# Designing a minibinder for a cold shock domain

The target is a cold shock domain-containing protein from Enterobacterales.

Target sequence: MNDGFINVYNELKGFGFIRRKKGRDLIFDYKDISMPYDNFEICRDLKVEFDVVKTPKGYRAINIRII

Starting binder sequence: GEEEEEVEVEEMESEDALYVYVYLSKDSAERFLERFDEVEEEAKRALRSVDIDKQILPVGNDYIFALEAEKEEGVDLEEIRRVMRGILRKHLRQ

In silico complex, binder last:
């Protein structure tokens, strides 16, 4: 059950952080968000579901879905 | 190289967290990976009462390296900002 909300988003760089109910924040790339329709705007407070990737370089969110 | 091009330390802020980060090219990022563990440890030692974490994001061929500090009641955000930016800059110049 990986869900949370976009806590901050940098529109110019196309990245941000997801705040989870439990656990540390997860950094994400806008390219990993499944856009529900054309011209969808990524912004703070959007509720999301996602997968967590654990690599030697750290954790991040991928396969991000707006809910 | 130690002092080729100056990399700018940037920041983002939400209601509950301060994030300080740098955007590095692929080659610079690979050399910085090991130093970033030291950056996180130094930040935690300097700001013992603040919850600090590090995060790394690949962006195409480049990388974002970020430190996150939780905003807690009674903390001095300007001090946190100054310390985190300073530590990150110091290690980028090495």
């Amino acid at each position: 059950m990986n869900d949370g909300f976009i806590n901050v988003y940098n529109e110019l760089k196309g990245f941000g952080f997801i705040r989870r109910k439990k656990g540390r924040d997860l950094i994400f790339d806008y390219k990993d968000i499944s856009m529900p329709y054309d011209n969808f705007e990524i912004c703070r407070d959007l509720k999301v579901e996602f997968d967590v990737v654990k690599t030697p370089k750290g954790y991040r969110a991928i396969n991000i879905r707006i809910i | 190289g130690e002092e080729e091009e100056e990399v700018e330390v940037e920041e983002m802020e939400s209601e509950d967290a301060l994030y300080v980060y740098v955007y590095l090219s692929k080659d610079s990022a690979e050399r910085f990976l090991e130093r970033f563990d030291e950056v996180e440890e130094e930040a935690k030692r300097a700001l013992r009462s603040v919850d600090i974490d590090k995060q790394i994001l690949p962006v195409g061929n480049d990388y974002i390296f970020a430190l996150e500090a939780e905003k807690e009641e009674g903390v001095d955000l300007e001090e946190i900002r100054r310390v985190m930016r300073g530590i990150l800059r110091k290690h980028l110049r090495q």

Every structure and binding outcome here is a prediction, with no measurement behind it.

## The face of the binder's sheet

Problem: The starting design is the first incumbent, the best design so far. How does its variant I64P/E68S compare?

Solution: Computed binding goes down sharply. In the incumbent's fourth strand, Ile64 rests on target Phe15 and Glu68 forms a salt bridge with target Arg19. The variant has no reliable docked structure, so causes can only be inferred: proline lacks the backbone hydrogen used in strand pairing, and serine gives up the charge.

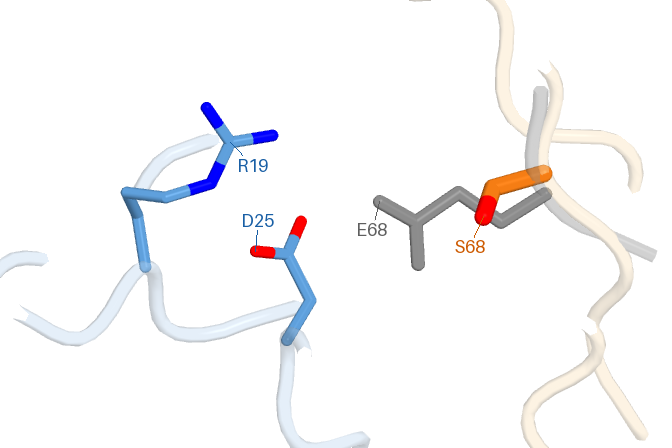
E68S overlaid on the incumbent's pose, with the old side chain gray, the new one orange, and target Arg19 and Asp25 blue. The close-ups each come from a single predicted structure, whose polar contacts are dashed; the text goes by what most predictions agree on, which may be fewer bonds.

Problem: What do the swaps D16Y/Y19M do?

Solution: They send computed binding far down. Binder Asp16 pairs with target Arg19, while binder Tyr19 hydrogen-bonds to target Asn7 and Asp25 and lies against Val8 and Phe17. Methionine cannot supply that hydroxyl, nor tyrosine that negative charge, which may be why the variant cannot be placed reliably.

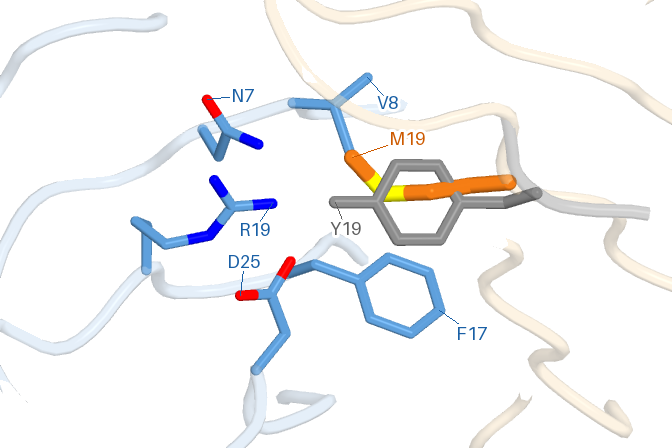
Y19M overlaid on the incumbent's pose, near target Asn7, Val8, Phe17 and Asp25.

Problem: How does Y19H/Y21F fare?

Solution: Computed binding goes down steeply, and the docking becomes uncertain. Both positions lie in the binder's second strand, where Tyr21 meets target Phe15. Phenylalanine preserves that ring, whereas the shorter histidine may miss the hydrogen-bond partners of Tyr19. This variant alone cannot separate the two effects.

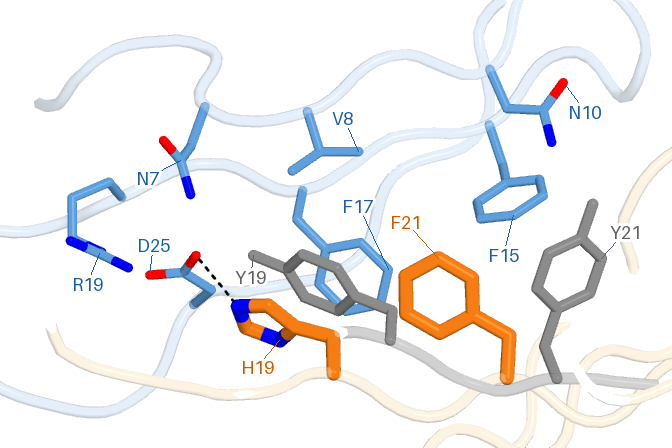
Y19H/Y21F with target Asn7, Phe15, Phe17 and Asp25.

Problem: What follows from E13D/A66I?

Solution: Down goes computed binding, by a wide margin. Binder Glu13 only grazes target Val8, as binder Ala66 does target Phe17. Isoleucine might crowd the interface, but these faint contacts do not explain the result.

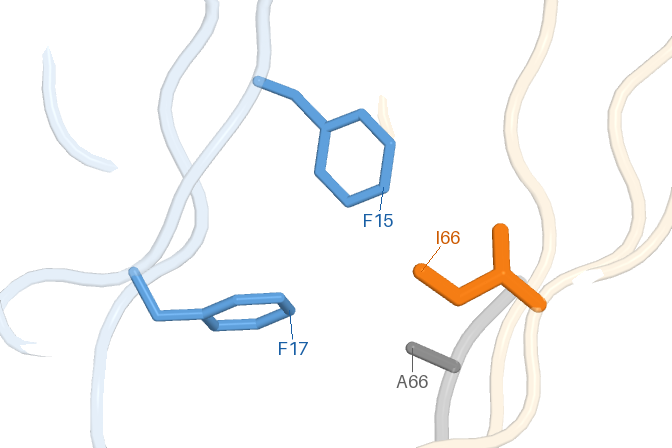
A66I beside target Phe15 and Phe17.

Problem: What is the effect of S14Y/Q55M?

Solution: Computed binding goes down heavily, leaving no dependable model of the complex. Binder Ser14 hydrogen-bonds to target Asn7, where tyrosine may be too bulky. Binder Gln55, in the third strand, nestles against target Phe17, Leu26 and Ile27 and hydrogen-bonds to the backbone of Asp25 and Ile27. Methionine has similar reach but no amide for such bonds.

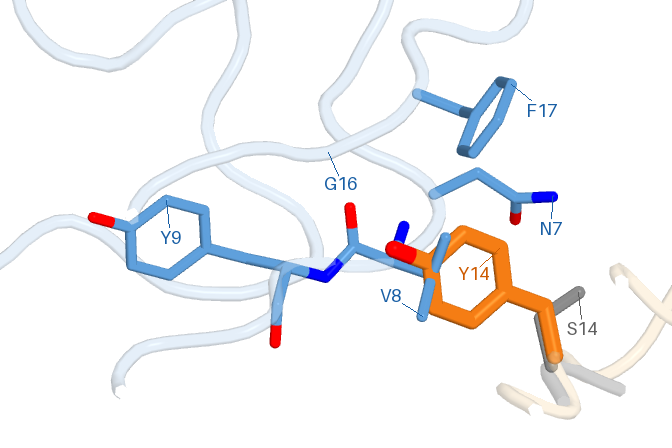
S14Y overlaid on the incumbent's pose, near target Asn7, Val8 and Tyr9.

## Around the target's lysines and aromatic rings

Problem: The starting design is still the incumbent. How does it respond to E10K/Y63F?

Solution: Its computed binding goes far down. Binder Glu10, in the first strand, forms a salt bridge with target Lys13, so lysine there could turn attraction into repulsion. Binder Tyr63, which leans on target Lys57, also loses its hydroxyl. With the variant's placement uncertain, either swap could contribute.

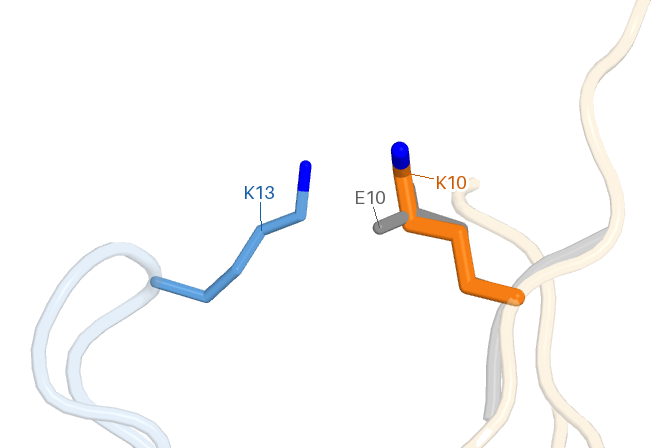
E10K overlaid on the incumbent's pose, beside target Lys13.

Problem: What about E10V/E30R?

Solution: Computed binding goes down markedly, with no convincing docked arrangement. Valine cannot keep the salt bridge to target Lys13, and arginine reverses the charge of binder Glu30, which pairs with target Lys57 from the first helix. A poorer charge match to these lysines is a plausible cause.

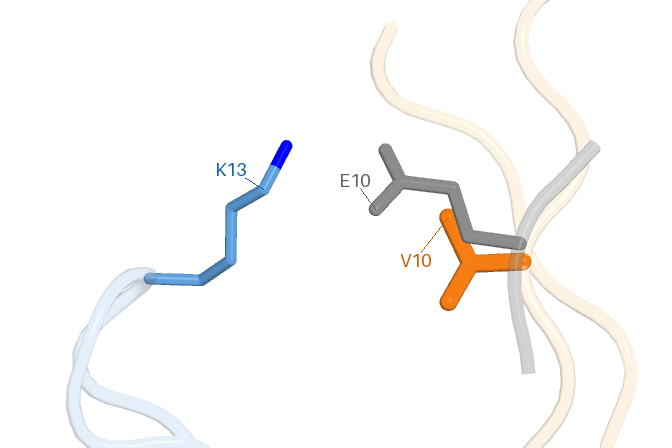
E10V beside target Lys13.

Problem: Where does L57F/E70V lead?

Solution: It takes computed binding a long way down. Binder Leu57 fits against target Phe15, Ile27, Phe28 and Asp29, and binder Glu70 pairs with target Arg19. The variant's contacts are uncertain, but a rigid ring may fit the leucine site poorly, and valine offers arginine no opposite charge.

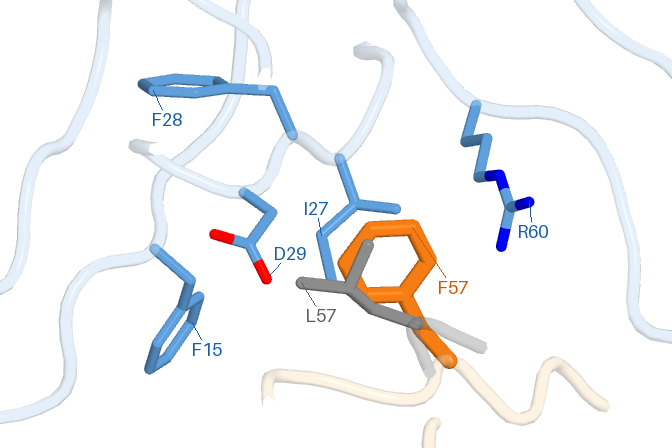
L57F among target Phe15, Ile27, Phe28, Asp29 and Arg60.

Problem: How does E13I/Y63I compare?

Solution: Computed binding goes down greatly, and the binder finds no clear placement. Isoleucine at binder position 63 may miss target Lys57, which the tyrosine reaches. Binder Glu13 hardly meets target Val8, though changing it could affect the binder's own sheet.

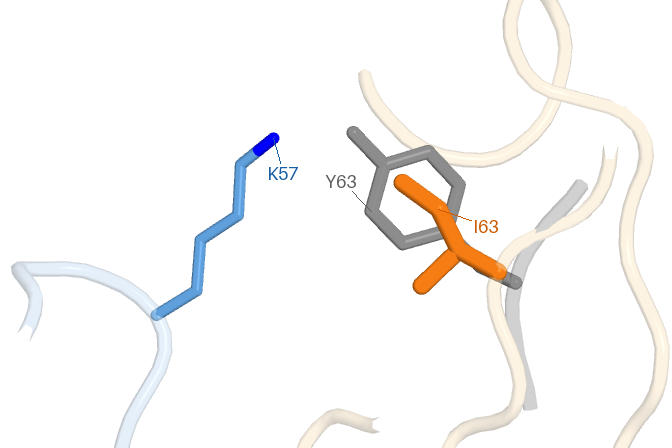
Y63I overlaid on the incumbent's pose, beside target Lys57.

Problem: What happens with Y21F/K54Y?

Solution: Computed binding holds about level, and the incumbent stays. Binder Phe21 keeps the contact with target Phe15 and adds Lys13, while binder position 54 trades a glancing touch on target Arg24 for one on Lys57. The hydroxyl at 21 thus looks dispensable, making Y19H the likelier culprit in Y19H/Y21F.

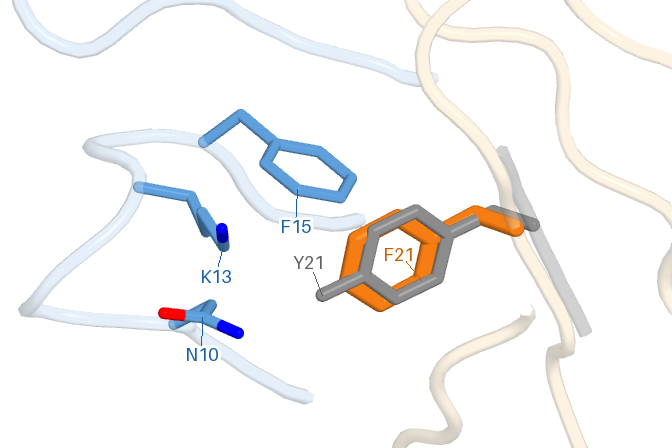
Y21F with target Asn10, Lys13 and Phe15.

## The binder's third strand and its neighbours

Problem: What does A17Q/L57V do?

Solution: Computed binding goes down sharply, without a trustworthy pose. Binder Ala17 only brushes target Arg19, whereas binder Leu57 is closely surrounded by the target. Valine may be too short to fill that space, although the larger glutamine could also interfere.

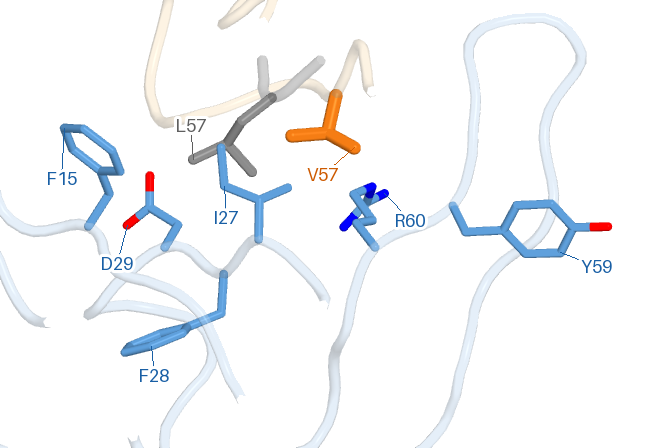
L57V among target Phe15, Ile27, Phe28 and Asp29.

Problem: And L57I/A66G?

Solution: Here too computed binding goes far down and the docking is unresolved. Isoleucine matches leucine in size but branches nearer the backbone, so shape may matter against target Phe15 and Ile27. Glycine at binder position 66, near target Phe17, could also loosen the fourth strand.

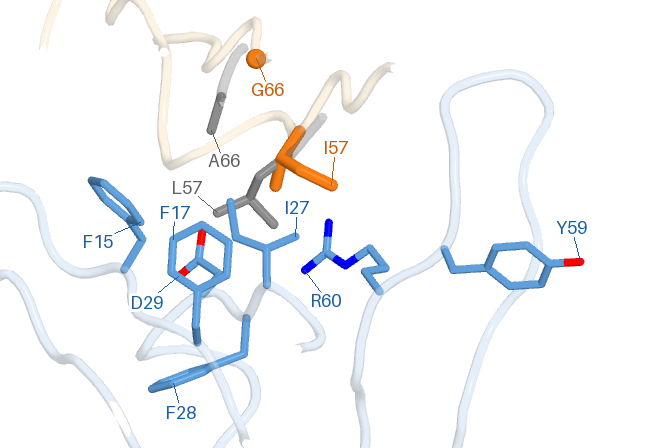
L57I/A66G with target Phe15, Phe17, Ile27 and Phe28.

Problem: How does L33F/I56V fare?

Solution: Computed binding goes up, and both swaps enter the new incumbent. Binder Leu33, in the first helix, and Ile56 both pressed against target Lys57. Now Phe33 keeps that contact while Val56 only skims target Lys57 and Ile27. Elsewhere, binder Asp16 and Tyr21 gain packing against target Arg19 and Lys13 respectively, and binder Tyr63 leaves Lys57. A broad ring may suit the lysine's hydrocarbon stem, with valine making room, but neither swap is tested alone.

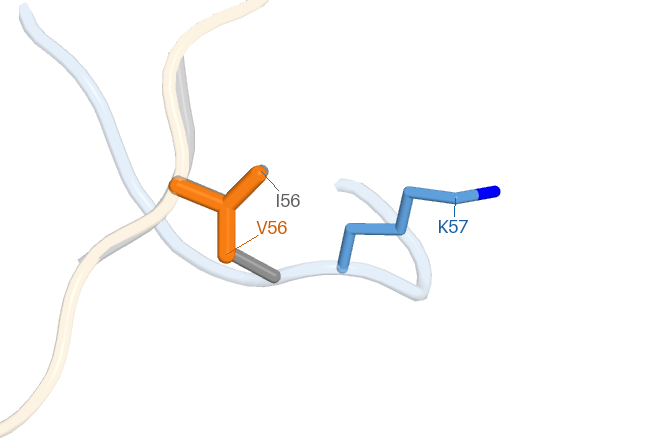
I56V beside target Lys57.

Problem: What comes of adding P58D/V59R to this incumbent?

Solution: Up goes computed binding, and this variant becomes the incumbent. Binder Pro58 rested on target Arg60; Asp58 makes a backbone hydrogen bond to it and a salt bridge with target Lys57. In the adjoining loop, binder Val59 scarcely reached target Asp29, whereas Arg59 lies against it, forms a salt bridge with it and hydrogen-bonds to the backbone of target Lys13 and Gly14.

Binder Tyr63 also returns to target Lys57 with a hydrogen bond, and binder Leu57 reaches target Arg60, though binder Tyr21 loses target Lys13. Matched charges and added hydrogen bonds probably explain the gain, which belongs to the pair.

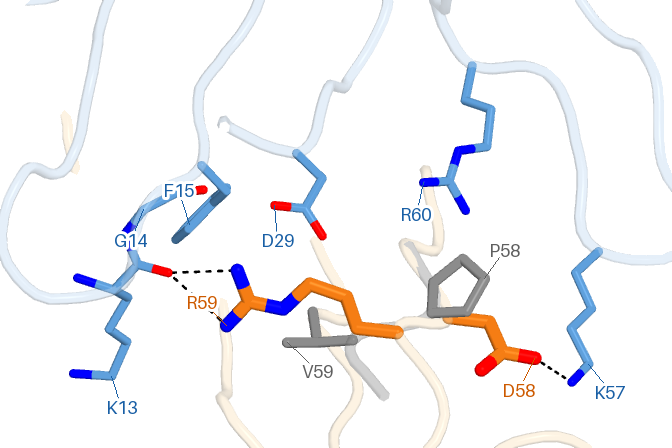
P58D/V59R with target Lys13, Gly14, Asp29, Lys57 and Arg60.

## Across the sheet, from centre to rim

Problem: With those four swaps carried forward, what does Y21G/L57F do?

Solution: It drives computed binding far down. The incumbent's Tyr21 covers target Phe15 and hydrogen-bonds to Asn10, while glycine makes no lasting contact. Binder Phe57 keeps the leucine's other neighbours but also loses Phe15, and the salt bridge from binder Asp58 to target Lys57 disappears. Binder Tyr23 now meets Phe15, apparently without making up for these losses.

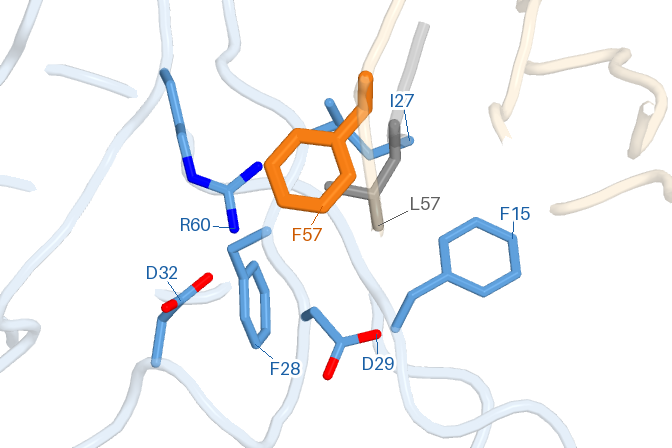
L57F with target Phe15, Ile27, Phe28, Asp29 and Arg60.

Problem: How does D16N/Y21F compare?

Solution: Computed binding is essentially unchanged, so neither swap is kept. In a binder loop, Asn16 replaces the salt bridge to target Arg19 with hydrogen bonds to Arg19 and Asn7. Binder Phe21 loses the bond to target Asn10 but stays on Phe15, again suggesting that the ring matters more than its hydroxyl.

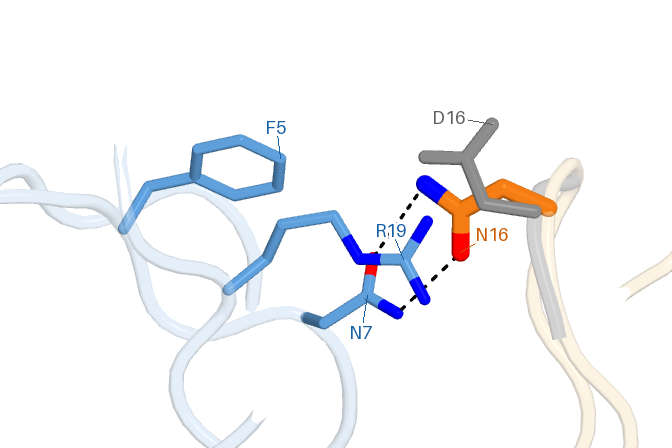
D16N near target Phe5, Asn7 and Arg19.

Problem: What results from M12Q/Y19L?

Solution: Computed binding goes down steeply. Binder Met12 spans target Val8, Asn10, Phe15 and Phe17, but glutamine retains only Val8. Binder Leu19 touches target Phe17 and Asp25 without the tyrosine's hydrogen bonds. Binder Glu10 and Ser14 lose their polar links too, although Glu68 gains contacts with target Arg24 and Asp25. Poorer coverage of the target's hydrophobic patch and the lost bonds are likely causes.

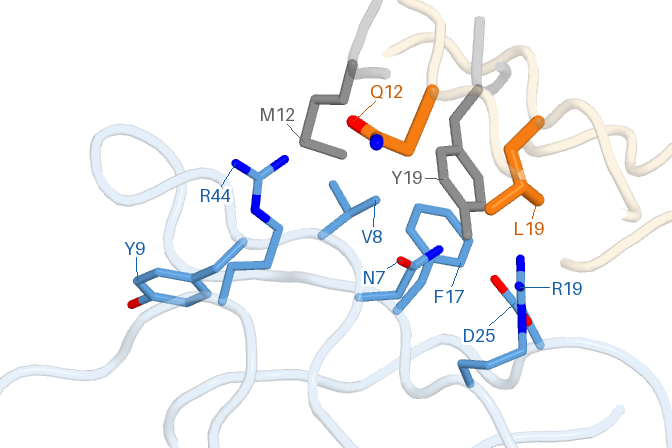
M12Q/Y19L with target Asn7, Val8, Phe17 and Asp25.

Problem: What is the effect of D53V/E68Y?

Solution: Computed binding goes down, though less drastically. Binder Val53 still touches target Arg24 but cannot form the aspartate's salt bridge. Binder Tyr68 removes a like-charge encounter with target Asp25 and hydrogen-bonds to its backbone, yet gives up the bridge to target Arg19. The lost charge pairs seem to outweigh that relief.

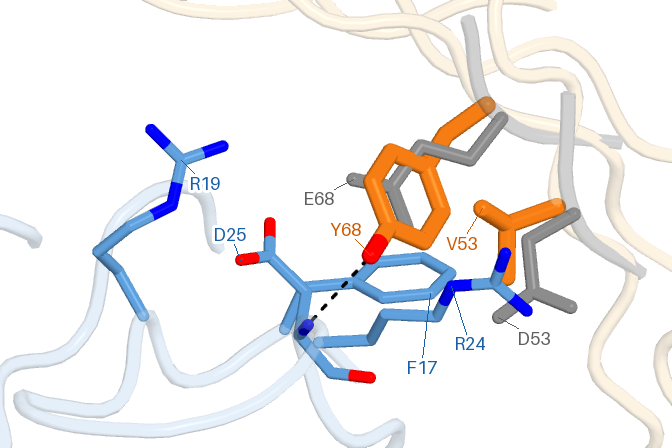
D53V/E68Y with target Phe17, Arg19, Arg24 and Asp25.

Problem: How does Q55V/I64V fare?

Solution: Computed binding goes down by a large margin, and no reliable complex emerges. Valine's side chain cannot reproduce the hydrogen bonds from binder Gln55 to the target backbone, and shortening binder Ile64 may loosen its fit against target Phe15 and Ile27. Either could be responsible.

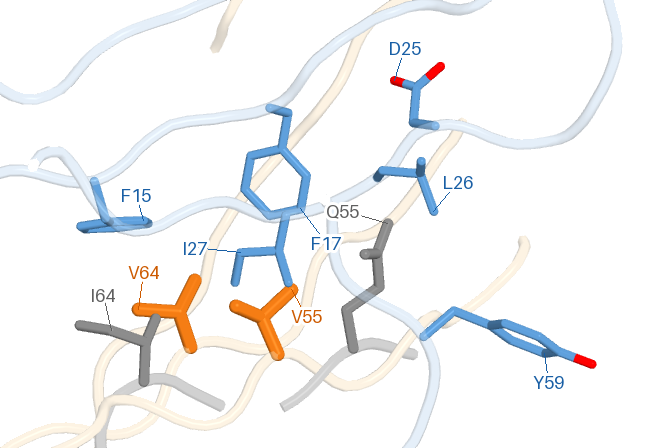
Q55V/I64V overlaid on the incumbent's pose, near target Phe15, Phe17, Asp25 and Ile27.

## The whole interface

The best design carries L33F/I56V/P58D/V59R. Its computed binding is far above that of the start, and its interface is predicted with confidence.

Final sequence: GEEEEEVEVEEMESEDALYVYVYLSKDSAERFFERFDEVEEEAKRALRSVDIDKQVLDRGNDYIFALEAEKEEGVDLEEIRRVMRGILRKHLRQ

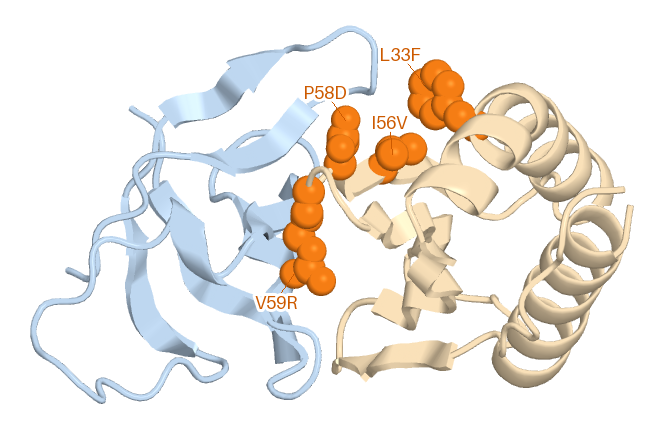
The final complex, with the target pale blue, the binder pale orange and side chains that differ from the start as orange spheres.

The predictions favor a binder sheet that covers target Phe15, Phe17 and Ile27 with well-fitted side chains: Met12, Leu57, Ile64 and an aromatic ring at 21, either tyrosine or phenylalanine. Beside these, binder Tyr19 and Gln55 combine packing with hydrogen bonds.

Around that centre, they favor complementary charges. Binder Glu10 faces target Lys13, binder Asp53 faces target Arg24, and binder Glu68 and Glu70 face target Arg19, where binder position 16 appears to accept aspartate or asparagine. The predicted gains come from binder Phe33 with Val56 near target Lys57, and from binder Asp58 with Arg59, which pair with target Lys57 and Asp29.

The predictions argue against replacing binder Leu57, even with a close relative, removing the ring at 21, stripping the polar groups from 19 or 55, giving up several salt bridges at once, or putting proline or glycine into the contacting strands. Because the swaps all come in pairs, each preference at a single position remains an inference.